Designing a minibinder against Streptomyces immunity protein 10

The surface covered by the binder was a stretch of β-strands rich in hydrophobic side chains, bordered by loops carrying acidic residues. It belonged to immunity protein 10 from Streptomyces, possibly a single domain of it. Everything said here about structures and binding comes from computational prediction, with nothing measured.

Target sequence: MSNAVNRPEWLVRVVAVQENVPDSCFIVGIAEDEYGEGRYLTLQSGLEEPGEQERRLGLDSYCVVNETGGVHYGGIESVALSADQISFRFTSEAVGALSLPDQEMTLDIAPGSDVQNLRDGLRRVLTYGNPDKFPAELHI

Starting binder, 74 residues: MKIGLPLSKKAMIKLVKFLIKNLKEDGESYAIFFNIKRIKNEKGEKVYILPPGDHYPVEEAIEKLEEELKELEK

Folding the sequences together gives this model.
Amino acid sequence: MSNAVNRPEWLVRVVAVQENVPDSCFIVGIAEDEYGEGRYLTLQSGLEEPGEQERRLGLDSYCVVNETGGVHYGGIESVALSADQISFRFTSEAVGALSLPDQEMTLDIAPGSDVQNLRDGLRRVLTYGNPDKFPAELHI
Amino acid sequence: MKIGLPLSKKAMIKLVKFLIKNLKEDGESYAIFFNIKRIKNEKGEKVYILPPGDHYPVEEAIEKLEEELKELEK
């Protein structure tokens, strides 16, 4: 029995997972619209361990960016992913930074989406950098 | 496989305006600069992606984003 929130906010219709070696970054994105004109969530990381300056500045983890222009390093307490649904729990700080309506977010995933690629991408991006910022619960 | 999260020009302009606004209102010392790239999707349409770039002092990041916004709005 899934313990997901009972009111999905939007439908994931786009899954994007990309490694960009020239820009030294890795990106995992989900969106309701194929042109990004609706809601979306991106998780970004470097390709190499954060350096001393990044650690000192607190820029030493995955970075969350959404359609409101919010930018927040870390801030995901848990993620659960199934074949047709993804659920997040965010810290209260991340809720503020990303202008989210709730700490918990549950989204249905459209049939035919590349869920395996999303799973692999999330495992990688969410465990980048500072372990103190990794989700405490990762059910992927 | 798609490269990053592809956005229309309209969506990218909206996002860049929000990024600039948020940086101006936030009191932080450093911000990530986003290197906006233009690509073609599978249908041959121009779309935009926002891979992260280097970190800059907030004032410099704002200036760079404002330059990108002017280019987008041409």

The binder's N-terminal loop ran past target Q18, Y40 and the loop from E34 to E37. Its first helix lay against target T68 and G69, and its two strands reached D23, Y35, V65 and V71. Each mutant was compared with the baseline, the best design up to that point. All mutations are in the binder.

The first mutant, L5K+L7Y+E45Q+V47L, was predicted to be strongly deleterious, and no reliable complex emerged. Binder L5 had rested on target A31, Y40 and T42, L7 on G36 and Y40, and E45 and V47 on Y35. Burying a lysine in place of L5 may have been costly, though any of the four could have contributed.

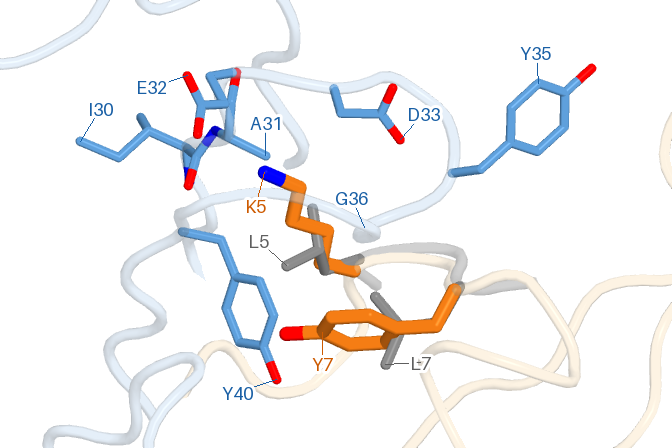
L5K and L7Y overlaid on the baseline pose near target A31, G36 and Y40, with old side chains gray, new ones orange and target residues blue. In every panel, a dashed line is a polar contact in that particular model; the text follows the consensus of the predictions, so the two can differ.

With S8L+L15E, computed binding went down and the binder's placement became uncertain. Loop residue S8 had hydrogen-bonded to target E37, which a leucine side chain cannot do. L15, in the helix, had only grazed the target, and glutamate there may have been repelled by target E67.

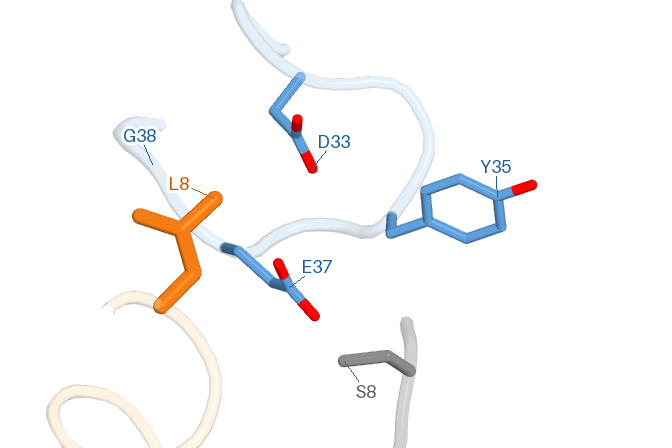
S8L overlaid on the baseline pose near target Y35 and E37.

L15V+F18K was predicted to be neutral. Valine kept the faint contacts of L15, and lysine leaned on target T68 as phenylalanine had, suggesting that this helix position did not need a ring. The baseline stayed.

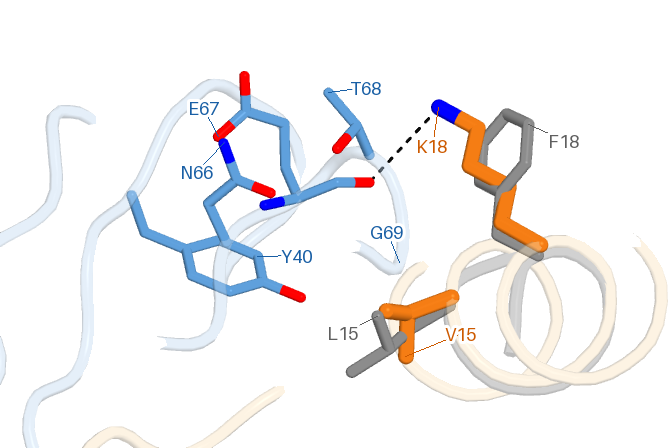
F18K and L15V near target Y40, E67, T68 and G69.

F18Y+P51I made the binder much more likely to bind, by the model. Tyrosine kept the contact with target T68. In the second strand, P51 had hardly reached the target, whereas isoleucine settled against D23 and C25. That closer fit may have helped, although the two mutations were not separated and binder H55 lost its hydrogen bond to target Y73. This became the baseline.

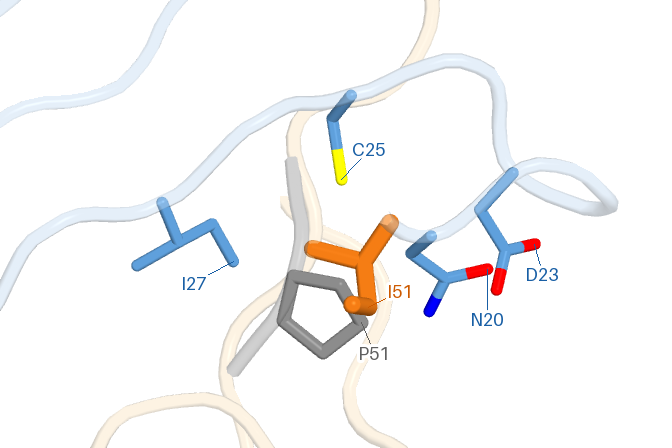
P51I near target N20, D23, C25 and I27.

Computed binding fell sharply for L7E+K10R, which could not be placed with confidence. K10 had only brushed target E37, and arginine preserved its charge. The likelier cause was L7E, which brought a negative charge to a packing site on target G36 and Y40, beside the acidic loop.

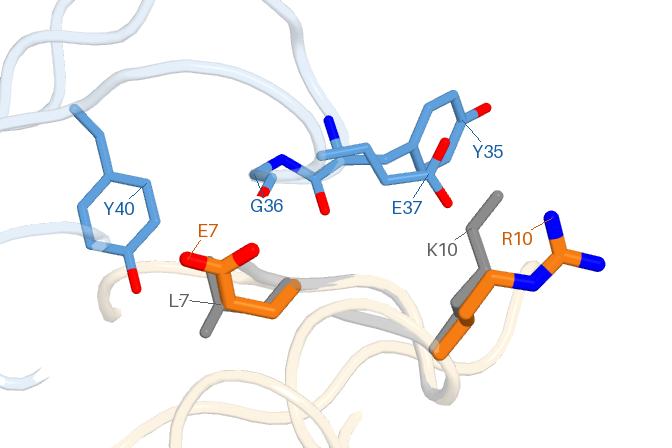
L7E and K10R overlaid on the baseline pose near target G36, E37 and Y40.

L7M+K37F+E45A+L50M was predicted to be highly deleterious, with no dependable pose. The methionines were mild substitutions, but the other mutations removed the groups behind the salt bridge from binder K37 to target D23 and the hydrogen bond from binder E45 to target Y35.

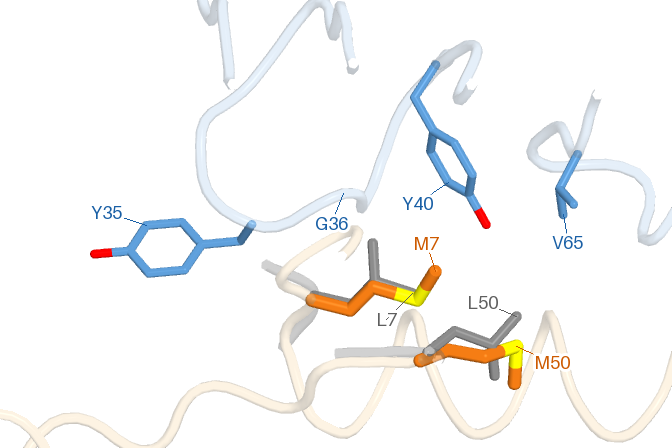
L7M and L50M overlaid on the baseline pose near target G36, Y40 and V65.

By the model, N22S+K37Y was far less likely to bind, and its position was unresolved. Binder N22, in the helix, had hydrogen-bonded to the backbone of target T68 and G69. Serine was probably too short to do the same, and tyrosine offered target D23 no positive charge.

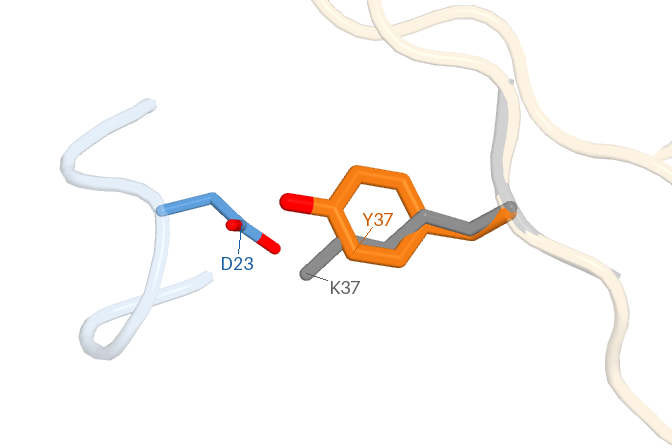
K37Y overlaid on the baseline pose beside target D23.

G4D+I32E+L50M+I51W also sent computed binding steeply down, leaving no trustworthy complex. Binder G4 had made a backbone hydrogen bond to target Q18, while I32 and L50 had been marginal. Aspartate may have restricted the loop, or tryptophan may have crowded the space I51 occupied by target D23 and C25.

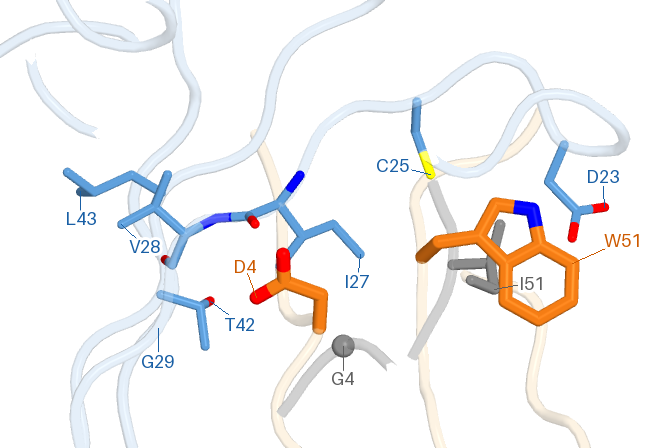
I51W and G4D overlaid on the baseline pose near target D23, C25, I27 and T42.

For F34L+E45K+L50I+I51T, the prediction was strongly deleterious, again without a settled pose. Binder F34, in the first strand, had covered target V65 and V71. Leucine there and threonine at 51 offered less hydrophobic surface, while E45K reversed the charge facing target Y35.

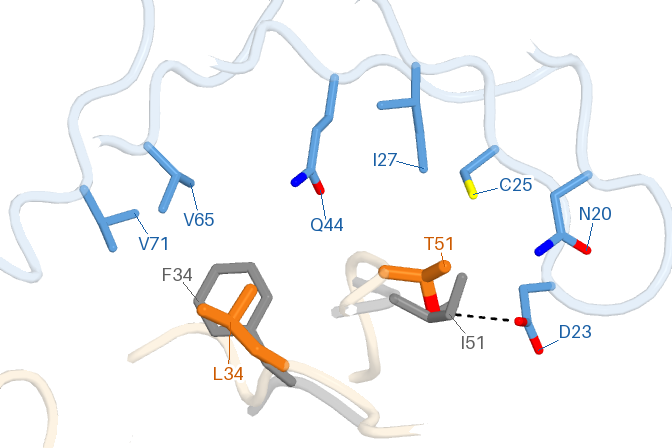
I51T and F34L near target D23, C25, V65 and V71.

K37F+E45D was much less likely to bind, by the model, which found no convincing arrangement. Phenylalanine could not form a salt bridge with target D23, and aspartate, though still acidic, may have fallen short of target Y35.

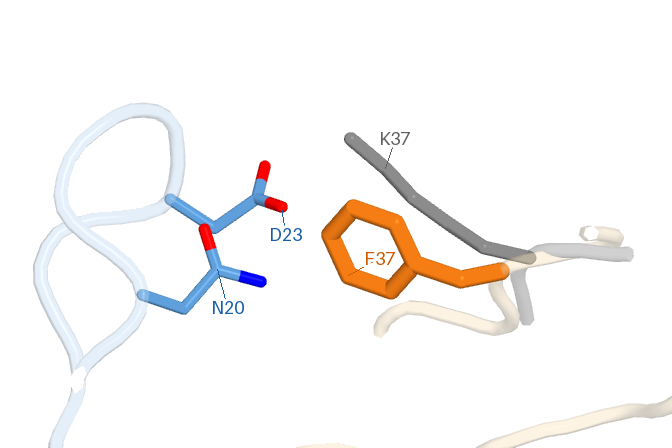
K37F overlaid on the baseline pose near target N20 and D23.

P6K+L19M was predicted to be beneficial. Lysine skimmed target E34, Y35 and G36 as proline had, methionine took over the packing on target G69, and binder L7 lost contact with target Y40. These contacts did not explain the gain, though a positive charge might suit the acidic loop. The mutant became the baseline.

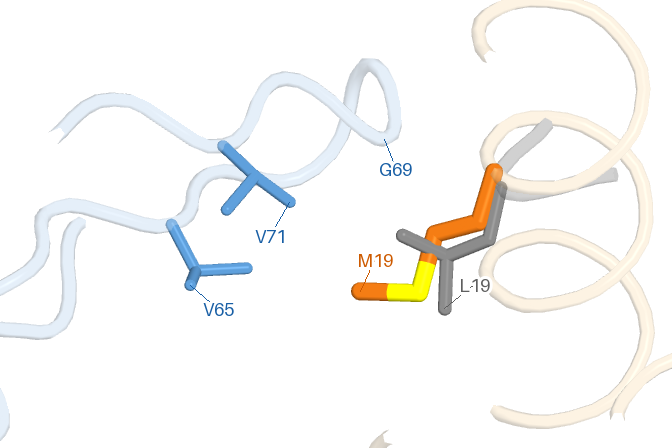
L19M near target V65, G69 and V71.

Computed binding went down with L5I+N22S. Isoleucine kept the contacts of L5 and added target I30. Serine, however, lost the hydrogen bonds to the backbone of target T68 and G69, which seemed the more probable cause.

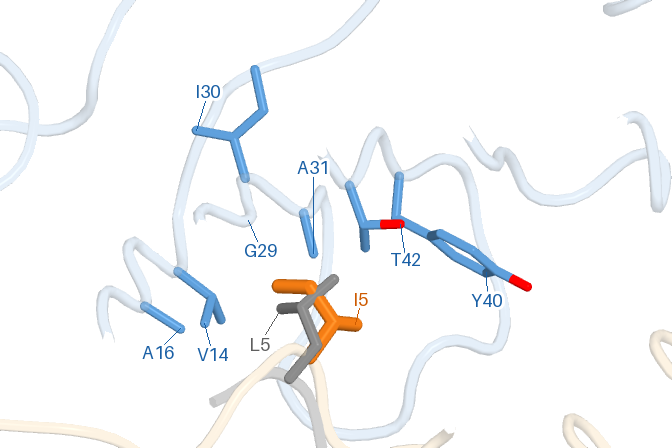
L5I near target G29, I30, A31, Y40 and T42.

With I3V+L5I+K6Q+I32Q, computed binding went up. Position 3 stayed peripheral, and I5 now lay on target A16, G29, I30 and T42. Where K6 had made little contact, Q6 rested on target Y35, hydrogen-bonded to the backbone of E34 and paired its own backbone with G36. Q32 turned a glancing contact in the first strand into a hydrogen bond with target Y73. The new polar bonds plausibly helped, and all four mutations entered the baseline.

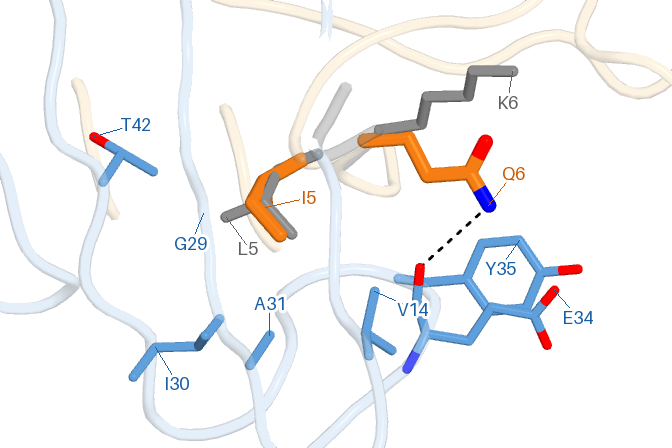
L5I and K6Q near target G29, I30, E34, Y35 and T42.

Q6L+L7F+K43Y+H55W was predicted to be severely deleterious and gave no reliable pose. It removed the amide of Q6 and the charge that paired binder K43 with target E34. It also put larger rings where L7 had met target G36 and H55 had met target L59.

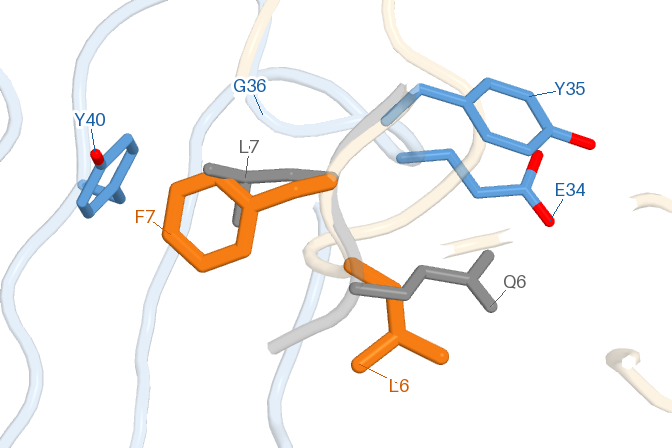
Q6L and L7F overlaid on the baseline pose near target E34, Y35, G36 and Y40.

The model rated L15I+N22K far less likely to bind. Position 15 shifted from target E67 to Y40 and G69. Lysine lay along target T68 to G70 and hydrogen-bonded to S99 and the backbone of A97, but lost the backbone bonds of N22. The new contacts apparently did not make up for the old.

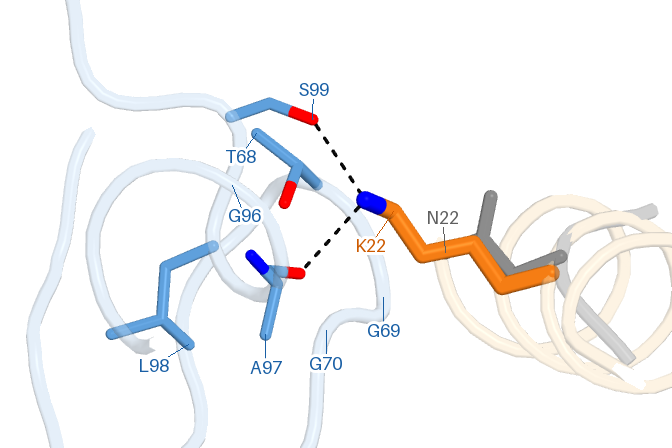
N22K near target T68, G69, A97 and S99.

N22Q+F34L+K43V+I51Y lowered computed binding greatly, and the binder adopted a different pose. Q22 now touched target L57. Positions 34, 43 and 51, formerly on target V65 and V71, E34, and D23 respectively, had no consistent partner. Altering several anchors together may have undone the original fit.

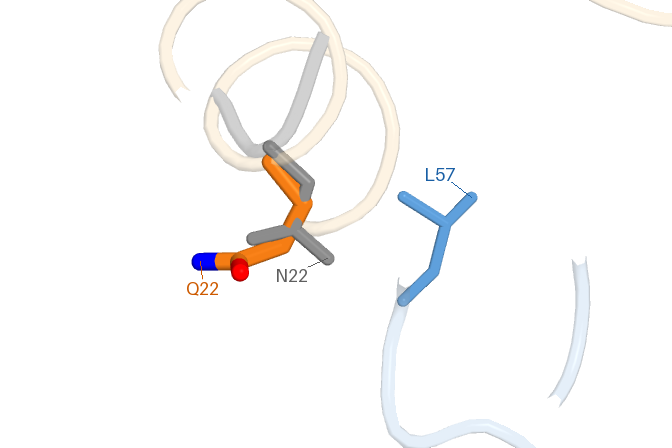
N22Q near target L57, with the old binder overlaid on the new pose.

K2M+S8E+Y18W+F34W was predicted to be strongly deleterious, with the complex left uncertain. K2 had been peripheral, but S8E placed an acid where serine had bonded to target E37, inviting repulsion. The tryptophans may also have been too bulky against target T68 and the V65 and V71 patch.

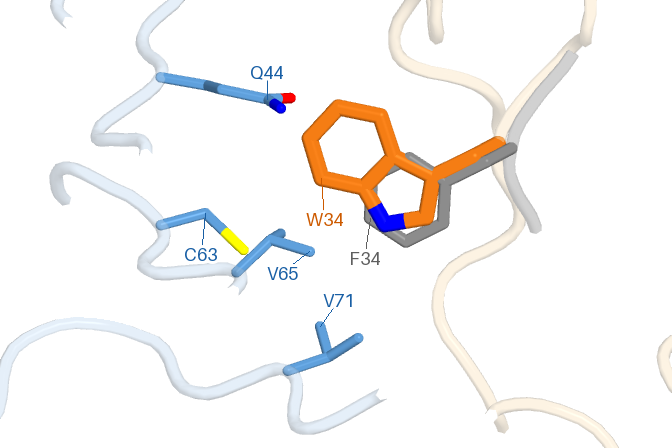
F34W overlaid on the baseline pose near target Q44, V65 and V71.

The best design was therefore the baseline carrying I3V+L5I+P6Q+F18Y+L19M+I32Q+P51I relative to the start. Its interface was modelled with confidence, and it was predicted to be far more likely to bind than the starting binder.

Final binder: MKVGIQLSKKAMIKLVKYMIKNLKEDGESYAQFFNIKRIKNEKGEKVYILIPGDHYPVEEAIEKLEEELKELEK

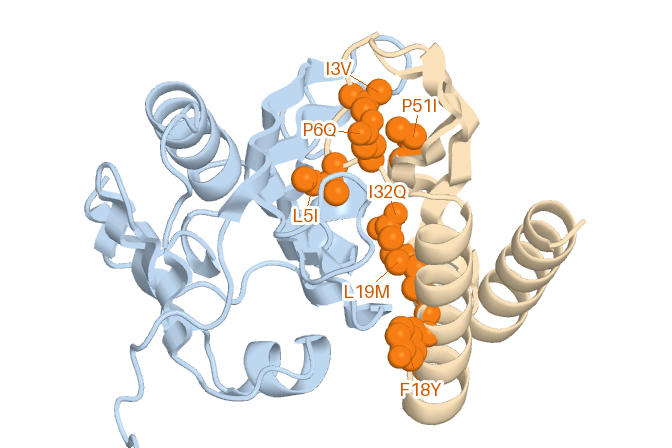
The final complex, with the target pale blue, the binder pale orange and side chains that differ from the start as orange spheres.

Since mutations always came in groups, the lessons for single positions are inferences. The predictions favored moderate hydrophobic side chains along the target's strands: leucine or isoleucine at binder position 5, isoleucine at 51 beside P52, and phenylalanine at 34 over target V65 and V71. They also favored leucine at 7 against target G36, with tyrosine at 18 and methionine at 19 against target T68 and G69.

Around that packing, the predictions favored well-matched polar groups. Binder Q6, S8 and E45 held the target loop from E34 to E37, Q32 reached target Y73, and lysines at 37 and 43 paired with target D23 and E34. Asparagine at 22 bonded to the backbone of target T68 and G69, and every mutant replacing it fared worse. The changes to avoid, by the model, were acids near the acidic loop, a charge at 5, large rings at 7 or 51, a smaller or larger side chain at 34, and loss of those salt bridges and hydrogen bonds.